The surface in question is a stretch of helices and the strand beside them, on a toxin from a Gammaproteobacteria bacterium. It offers a nanobody a pair of aspartates, a hydrophobic patch and an arginine.

Here is the target: MKGDGGGDQGDGKGESRSVKWRITVPARRDLAGIWPYTQLRWNAGQADRYLDLLTARIVWLAGNKNLWIVRDDIRDGLFCYGEGRHRIFFTETSGVLTVVRVLHERMDIKRYVK

And here is the starting nanobody: QVQLVESGGGLVQAGGSLTLSCVASGRTSSLRGMGWFRQAPGKEREFVAAIRRSDGSTNYADSVKGRFTISRDDAKNTVYLQMNSLKPEETAVYYCAAVEVVIGAFSEDEVDYWGQGTQVTVSS

Numbering runs sequentially along each chain and follows no antibody scheme. All the structures are models, so every effect on binding is a prediction rather than a measurement.

At the outset, the binder's R32 in CDR1 and R52 in CDR2 form salt bridges with the target's D48 and D52, respectively. From CDR3, V101 lies against target L31 and A32, I103 meets the hydrophobic patch, and E110 and D112 pair with target R28. Each design is built from and compared with the reference, the best design so far.

## Design 1: S54E

We begin in CDR2, where S54E is predicted to diminish binding. The serine rests against target D48 and hydrogen-bonds to D52. Glutamate keeps the first contact but replaces that bond with a negative charge next to D52. The binder moves, and its R32 and R53 gain salt bridges to target D52 and D48, respectively, apparently too little to offset the repulsion and the lost bond.

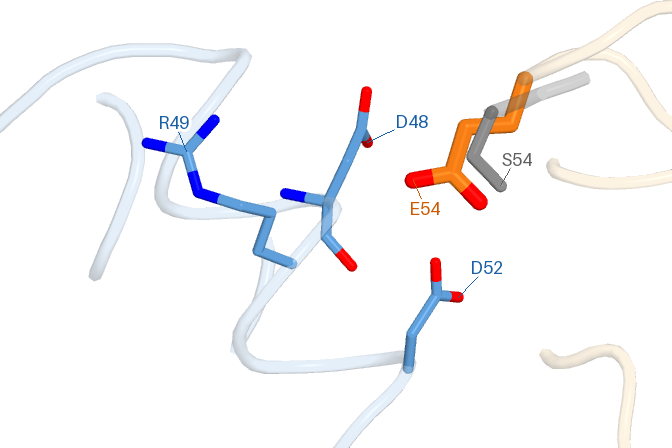
S54E beside target D48, R49 and D52, with the old side chain in gray, the new one in orange and target residues in blue. Each close-up shows one of several predicted models, with close polar atoms joined by dashes; a bond that most other predictions lack is treated as absent in the text.

## Design 2: S107L

In CDR3, S107L is predicted to be neutral. Neither serine nor leucine keeps a consistent contact with the target, although the binder's placement changes. The extra hydrophobic surface seems to find no partner, and the reference stays as it is.

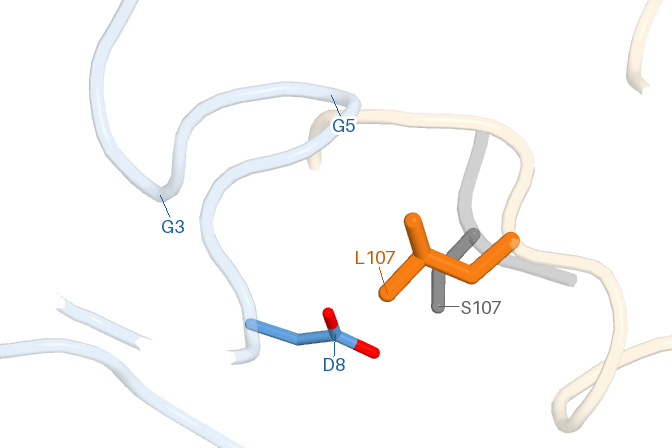
S107L, shown with target G3, G5 and D8.

## Design 3: I103Q

I103Q, also in CDR3, is predicted to diminish binding sharply. Isoleucine nestles against target W21, I23 and T55, whereas with glutamine the binder cannot be placed reliably, so there are no new contacts to read. A likely reason is that a polar amide is costly to bury in this largely nonpolar patch.

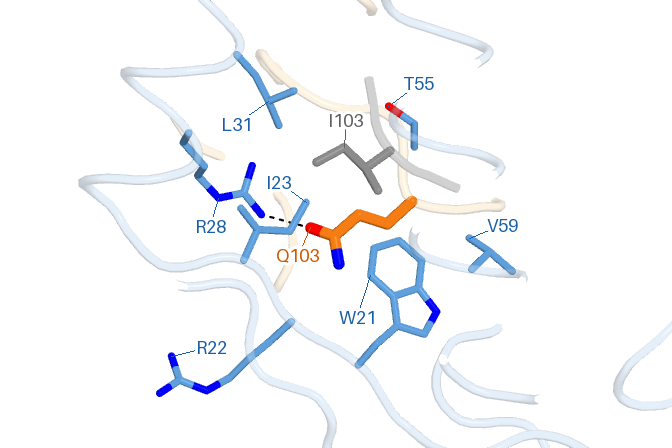
I103Q among target W21, R22, I23, R28, L31, T55 and V59.

## Design 4: S30E, E100K and D109E

Together, S30E in CDR1 and E100K and D109E in CDR3 are predicted to boost binding. Binder position 30 goes from no lasting contact to brushing target P36. E100 only grazes target R28 and A32, while K100 settles against A32, perhaps using its long aliphatic stem. Position 109 has no regular partner before or after. We cannot assign the gain to any one mutation, and all three enter the reference.

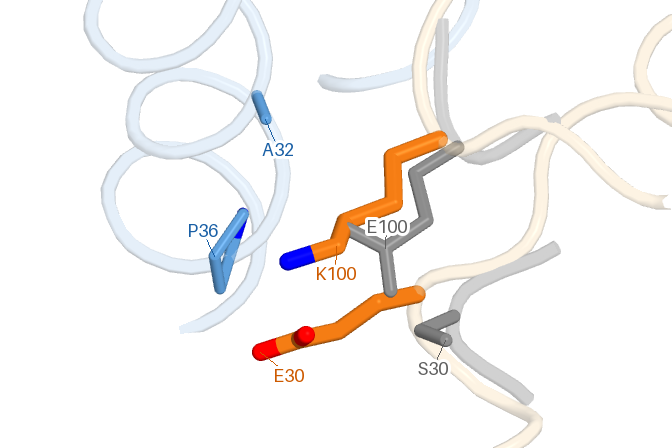
E100K and S30E, with target A32 and P36.

## Design 5: V102Q

The CDR3 mutation V102Q is predicted to leave binding about the same. In the current reference, valine only skims target T55, and glutamine does likewise. Elsewhere, binder E110 loses its salt bridge to target R28 at no evident net cost. The mutation is not carried forward.

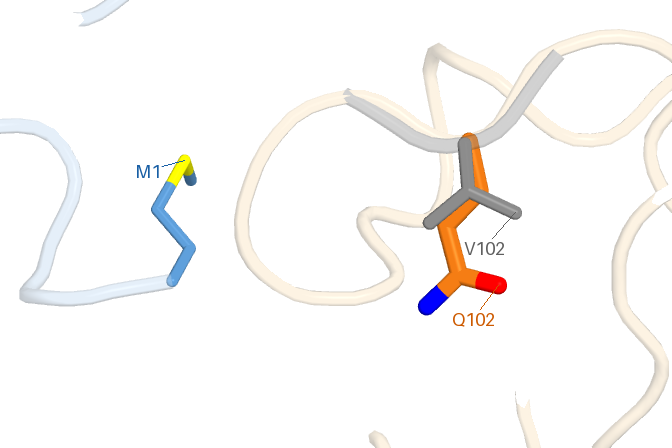
V102Q, drawn with target M1.

## Design 6: V99I

Adding one carbon with V99I, in CDR3, is predicted to be deleterious. Both side chains make only glancing contact with target R28, so the contacts do not explain the loss. The reference keeps its valine.

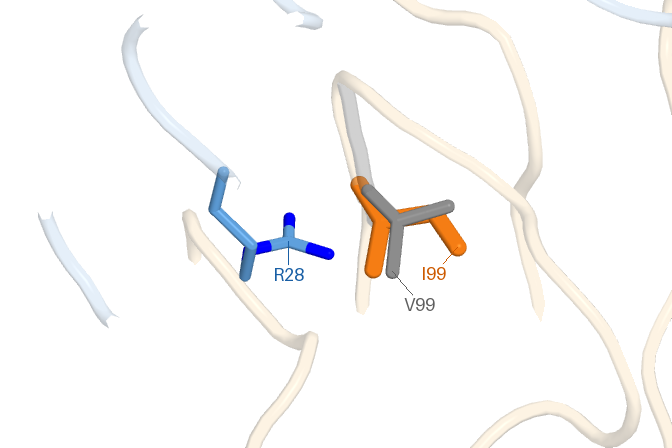
V99I and target R28.

## Design 7: F106R

Further along CDR3, F106R is predicted to be neutral. Phenylalanine has no stable contact, and arginine just reaches target G6, G7 and D8. As the binder repositions, its V101 meets target R28, and its I103 gains a backbone hydrogen bond to R28 and a contact with target I58. However, binder E110 and D112 both lose their salt bridges to R28. Gains and losses may cancel, and F106 stays.

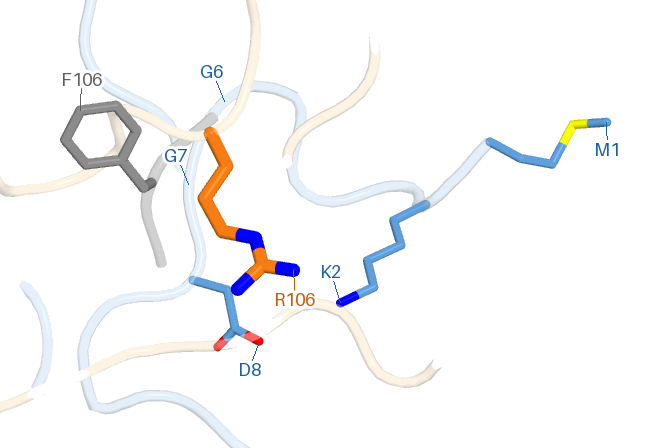
F106R with target M1, K2, G6, G7 and D8.

## Design 8: V99I, I103T and E110D

Combining V99I, I103T and E110D in CDR3 is predicted to be strongly deleterious. In the reference, V99 grazes target R28, I103 sits against target W21, I23 and T55, and E110 holds R28 through packing, a backbone hydrogen bond and a salt bridge. The mutant yields no trustworthy arrangement of the complex. Design 3 makes the smaller, more polar residue at 103 a suspect, but V99I is unfavorable alone, and E110D may contribute too.

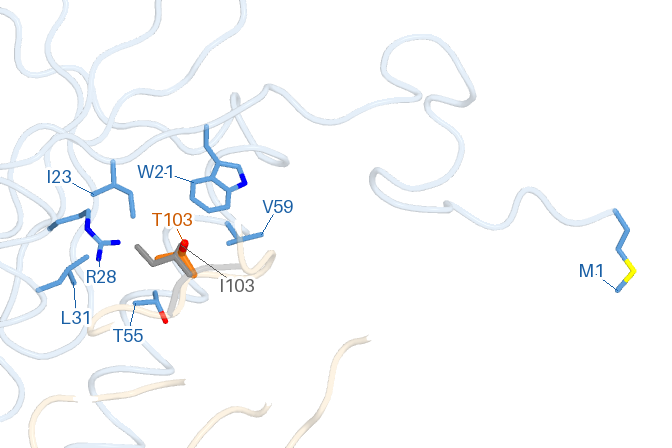
I103T amid target M1, W21, I23, R28, L31, T55 and V59.

## Design 9: S54Q

Back in CDR2, S54Q is predicted to diminish binding. Glutamine, like serine, lies against target D48 and hydrogen-bonds to D52, so the contacts leave the result unexplained. Since both glutamate and uncharged glutamine fare worse, size or flexibility may matter here as well as charge.

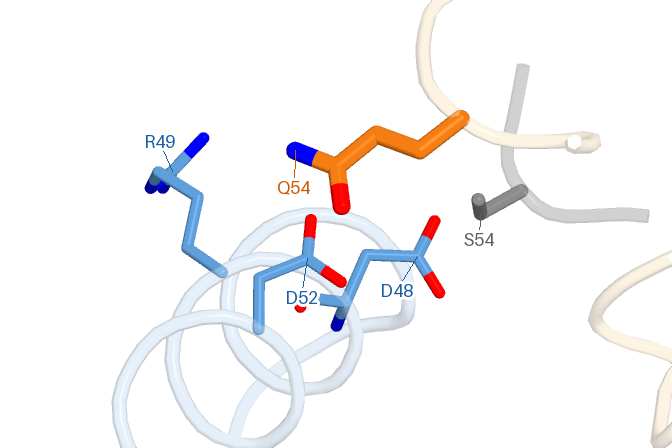
S54Q alongside target D48, R49 and D52.

## Design 10: R52Y, S54L and D112E

R52Y and S54L in CDR2, with D112E in CDR3, are predicted to diminish binding greatly. Tyrosine gives up the salt bridge to target D52, leucine touches target D48 and D52 without serine's hydrogen bond, and E112 loses the bridge to target R28. In the altered pose, binder R53 pairs with D48, while binder E110 loses its backbone hydrogen bond to R28. Polar links vanish at both charged sites, which plausibly explains the drop without singling out one mutation.

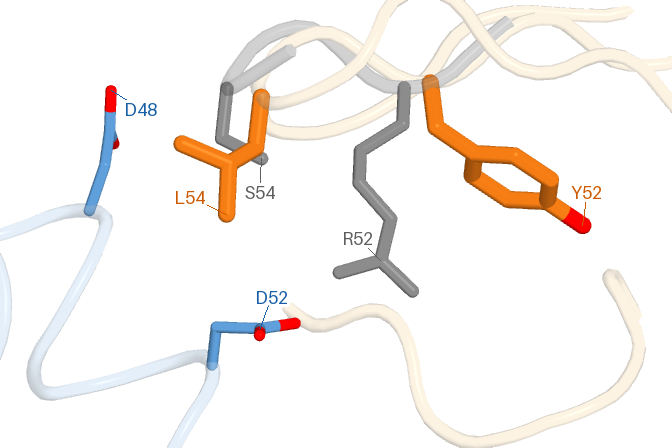
S54L and R52Y with target D48 and D52.

## Design 11: S54T, G104R and E109D

The combination of S54T in CDR2 with G104R and E109D in CDR3 is predicted to be deleterious. Threonine stays against target D48 but lacks the hydrogen bond to D52. G104 lightly touches target W21 and V59, whereas R104 leans on W21, and position 109 remains without a steady partner. The missing bond is a possible cause, though these mutations are not tested separately. None is kept.

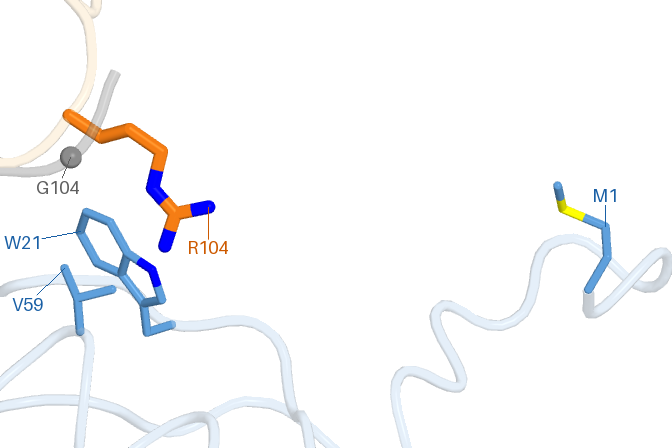
G104R with target M1, W21 and V59.

## Design 12: E110N

E110N, in CDR3, is predicted to be beneficial. Asparagine gives up the salt bridge to target R28 but preserves the packing and the backbone hydrogen bond, and binder I103 gains a contact with target I58. With binder D112 still paired to R28, a second negative charge may be dispensable, and the added hydrophobic contact may help. This design becomes the reference.

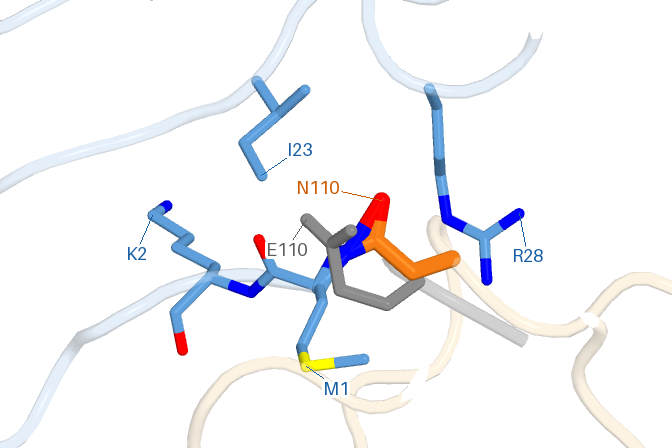
E110N, shown with target M1, K2, I23 and R28.

## Design 13: V102Y

Placing an aromatic ring in CDR3 with V102Y is predicted to have little effect on binding. The binder sits differently, yet tyrosine, like valine, only skims target T55. As with glutamine, a longer side chain seems to find nothing more to grip, and the reference is unchanged.

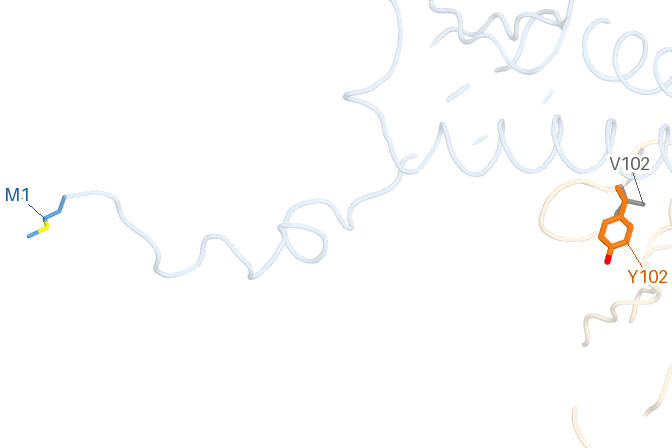
V102Y and target M1.

## Design 14: V102P

At the same position, V102P is predicted to boost binding. Proline lightly touches target L51 as well as T55, the residue that valine grazes. The binder resettles, bringing its E30 against target W35, although its R32 leaves target L51 and its D55 comes near the like-charged target D52. Proline's own contacts are slight, so the benefit may come from constraining the CDR3 backbone. P102 joins the reference.

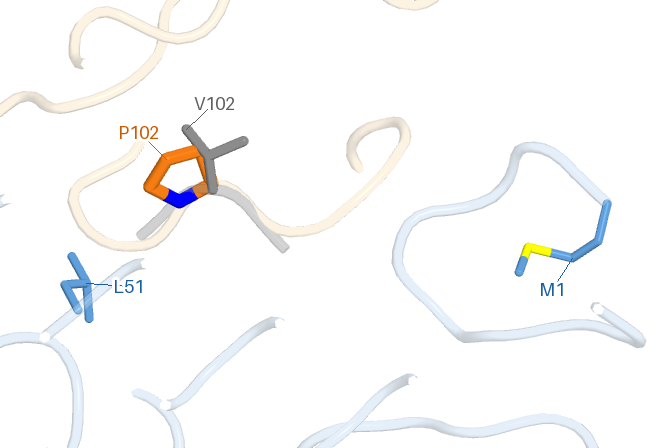
V102P with target M1 and L51.

## Design 15: N110F

N110F, in CDR3, is predicted to diminish binding. Asparagine rests on target R28, while phenylalanine spreads across target W21, I23 and R28. The binder also moves, taking its E30 off target W35 and its D55 away from target D52. Neither the wider contact nor the separation of like charges yields a net gain, perhaps because the bulky ring disturbs the fit elsewhere. We keep N110.

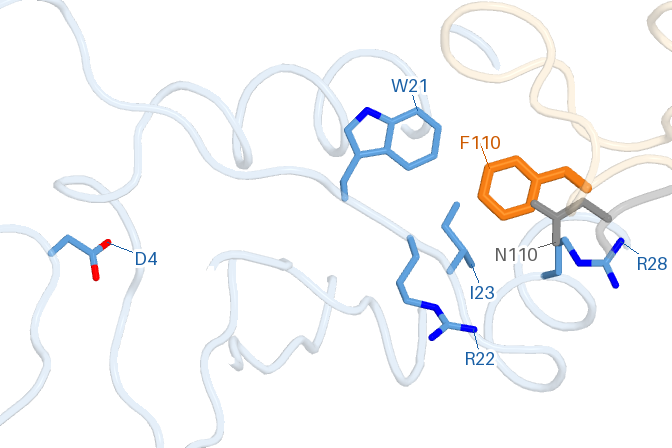
N110F among target D4, W21, R22, I23 and R28.

## Design 16: S29R

Over in CDR1, S29R is predicted to be neutral. Serine already lies against target W35, and arginine keeps that contact while extending to target Q39. The extra reach may only repay the cost of ordering a long side chain, and S29 remains in the reference.

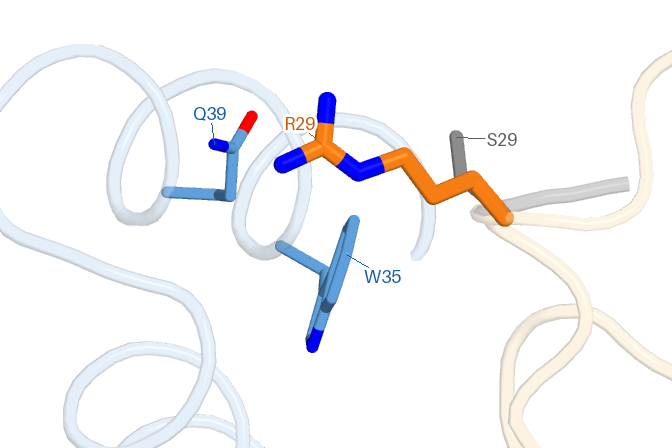
S29R beside target W35 and Q39.

## Design 17: N110E

Restoring the original CDR3 glutamate with N110E is predicted to be strongly deleterious. Where asparagine rests on target R28, glutamate merely brushes R28 and W21, and its former salt bridge does not return. The binder reorients: its E30 leaves target W35 and P36, and its R32 loses the bridge to target D48, which binder R53 takes up. This sequence differs from design 4 only by P102, suggesting that the proline's benefit depends on the residue at 110. The reference retains asparagine.

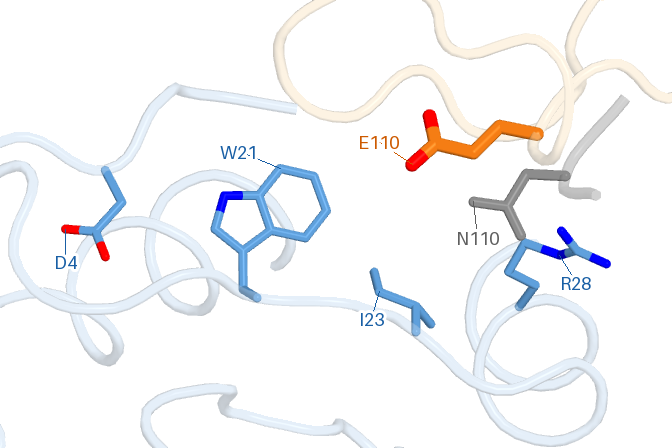
N110E with target D4, W21, I23 and R28.

## What this target wants

The best design overall is design 14, which carries S30E, E100K, V102P, D109E and E110N and is predicted to bind far better than the start.

Its sequence is: QVQLVESGGGLVQAGGSLTLSCVASGRTSELRGMGWFRQAPGKEREFVAAIRRSDGSTNYADSVKGRFTISRDDAKNTVYLQMNSLKPEETAVYYCAAVKVPIGAFSEENVDYWGQGTQVTVSS

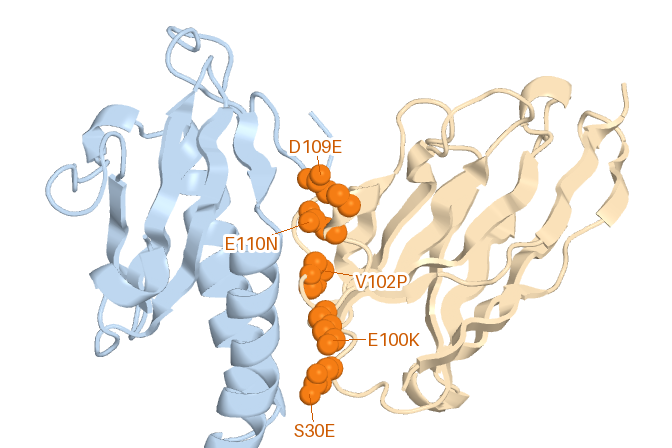
The whole final complex, with the target in pale blue, the binder in pale orange and side chains that differ from the start as orange spheres.

In this confidently modeled interface, the predictions favor a hydrophobic anchor in CDR3. Binder I103 contacts target W21, I23, T55, I58 and V59, while V101 covers target L31 and A32. Both designs with a polar residue at 103 fare far worse.

Opposite target D48 and D52, they favor arginines at binder positions 32 and 52 and a small hydrogen-bonding serine at 54. Every design that replaces that serine loses ground. At target R28, the preferred arrangement is a salt bridge from D112 and a compact, neutral asparagine at 110, accompanied by proline at 102.

Around these anchors, binder S29, E30 and R32 meet target W35, K100 lies against target A32, and E109 ends up paired with target R22, although the separate value of these contacts is untested. Lengthening or swapping side chains at binder positions 29, 106 and 107 brings no predicted gain. What the predictions argue against is polarity at 103, larger or acidic residues at 54, isoleucine at 99 and, with P102 in place, phenylalanine or glutamate at 110.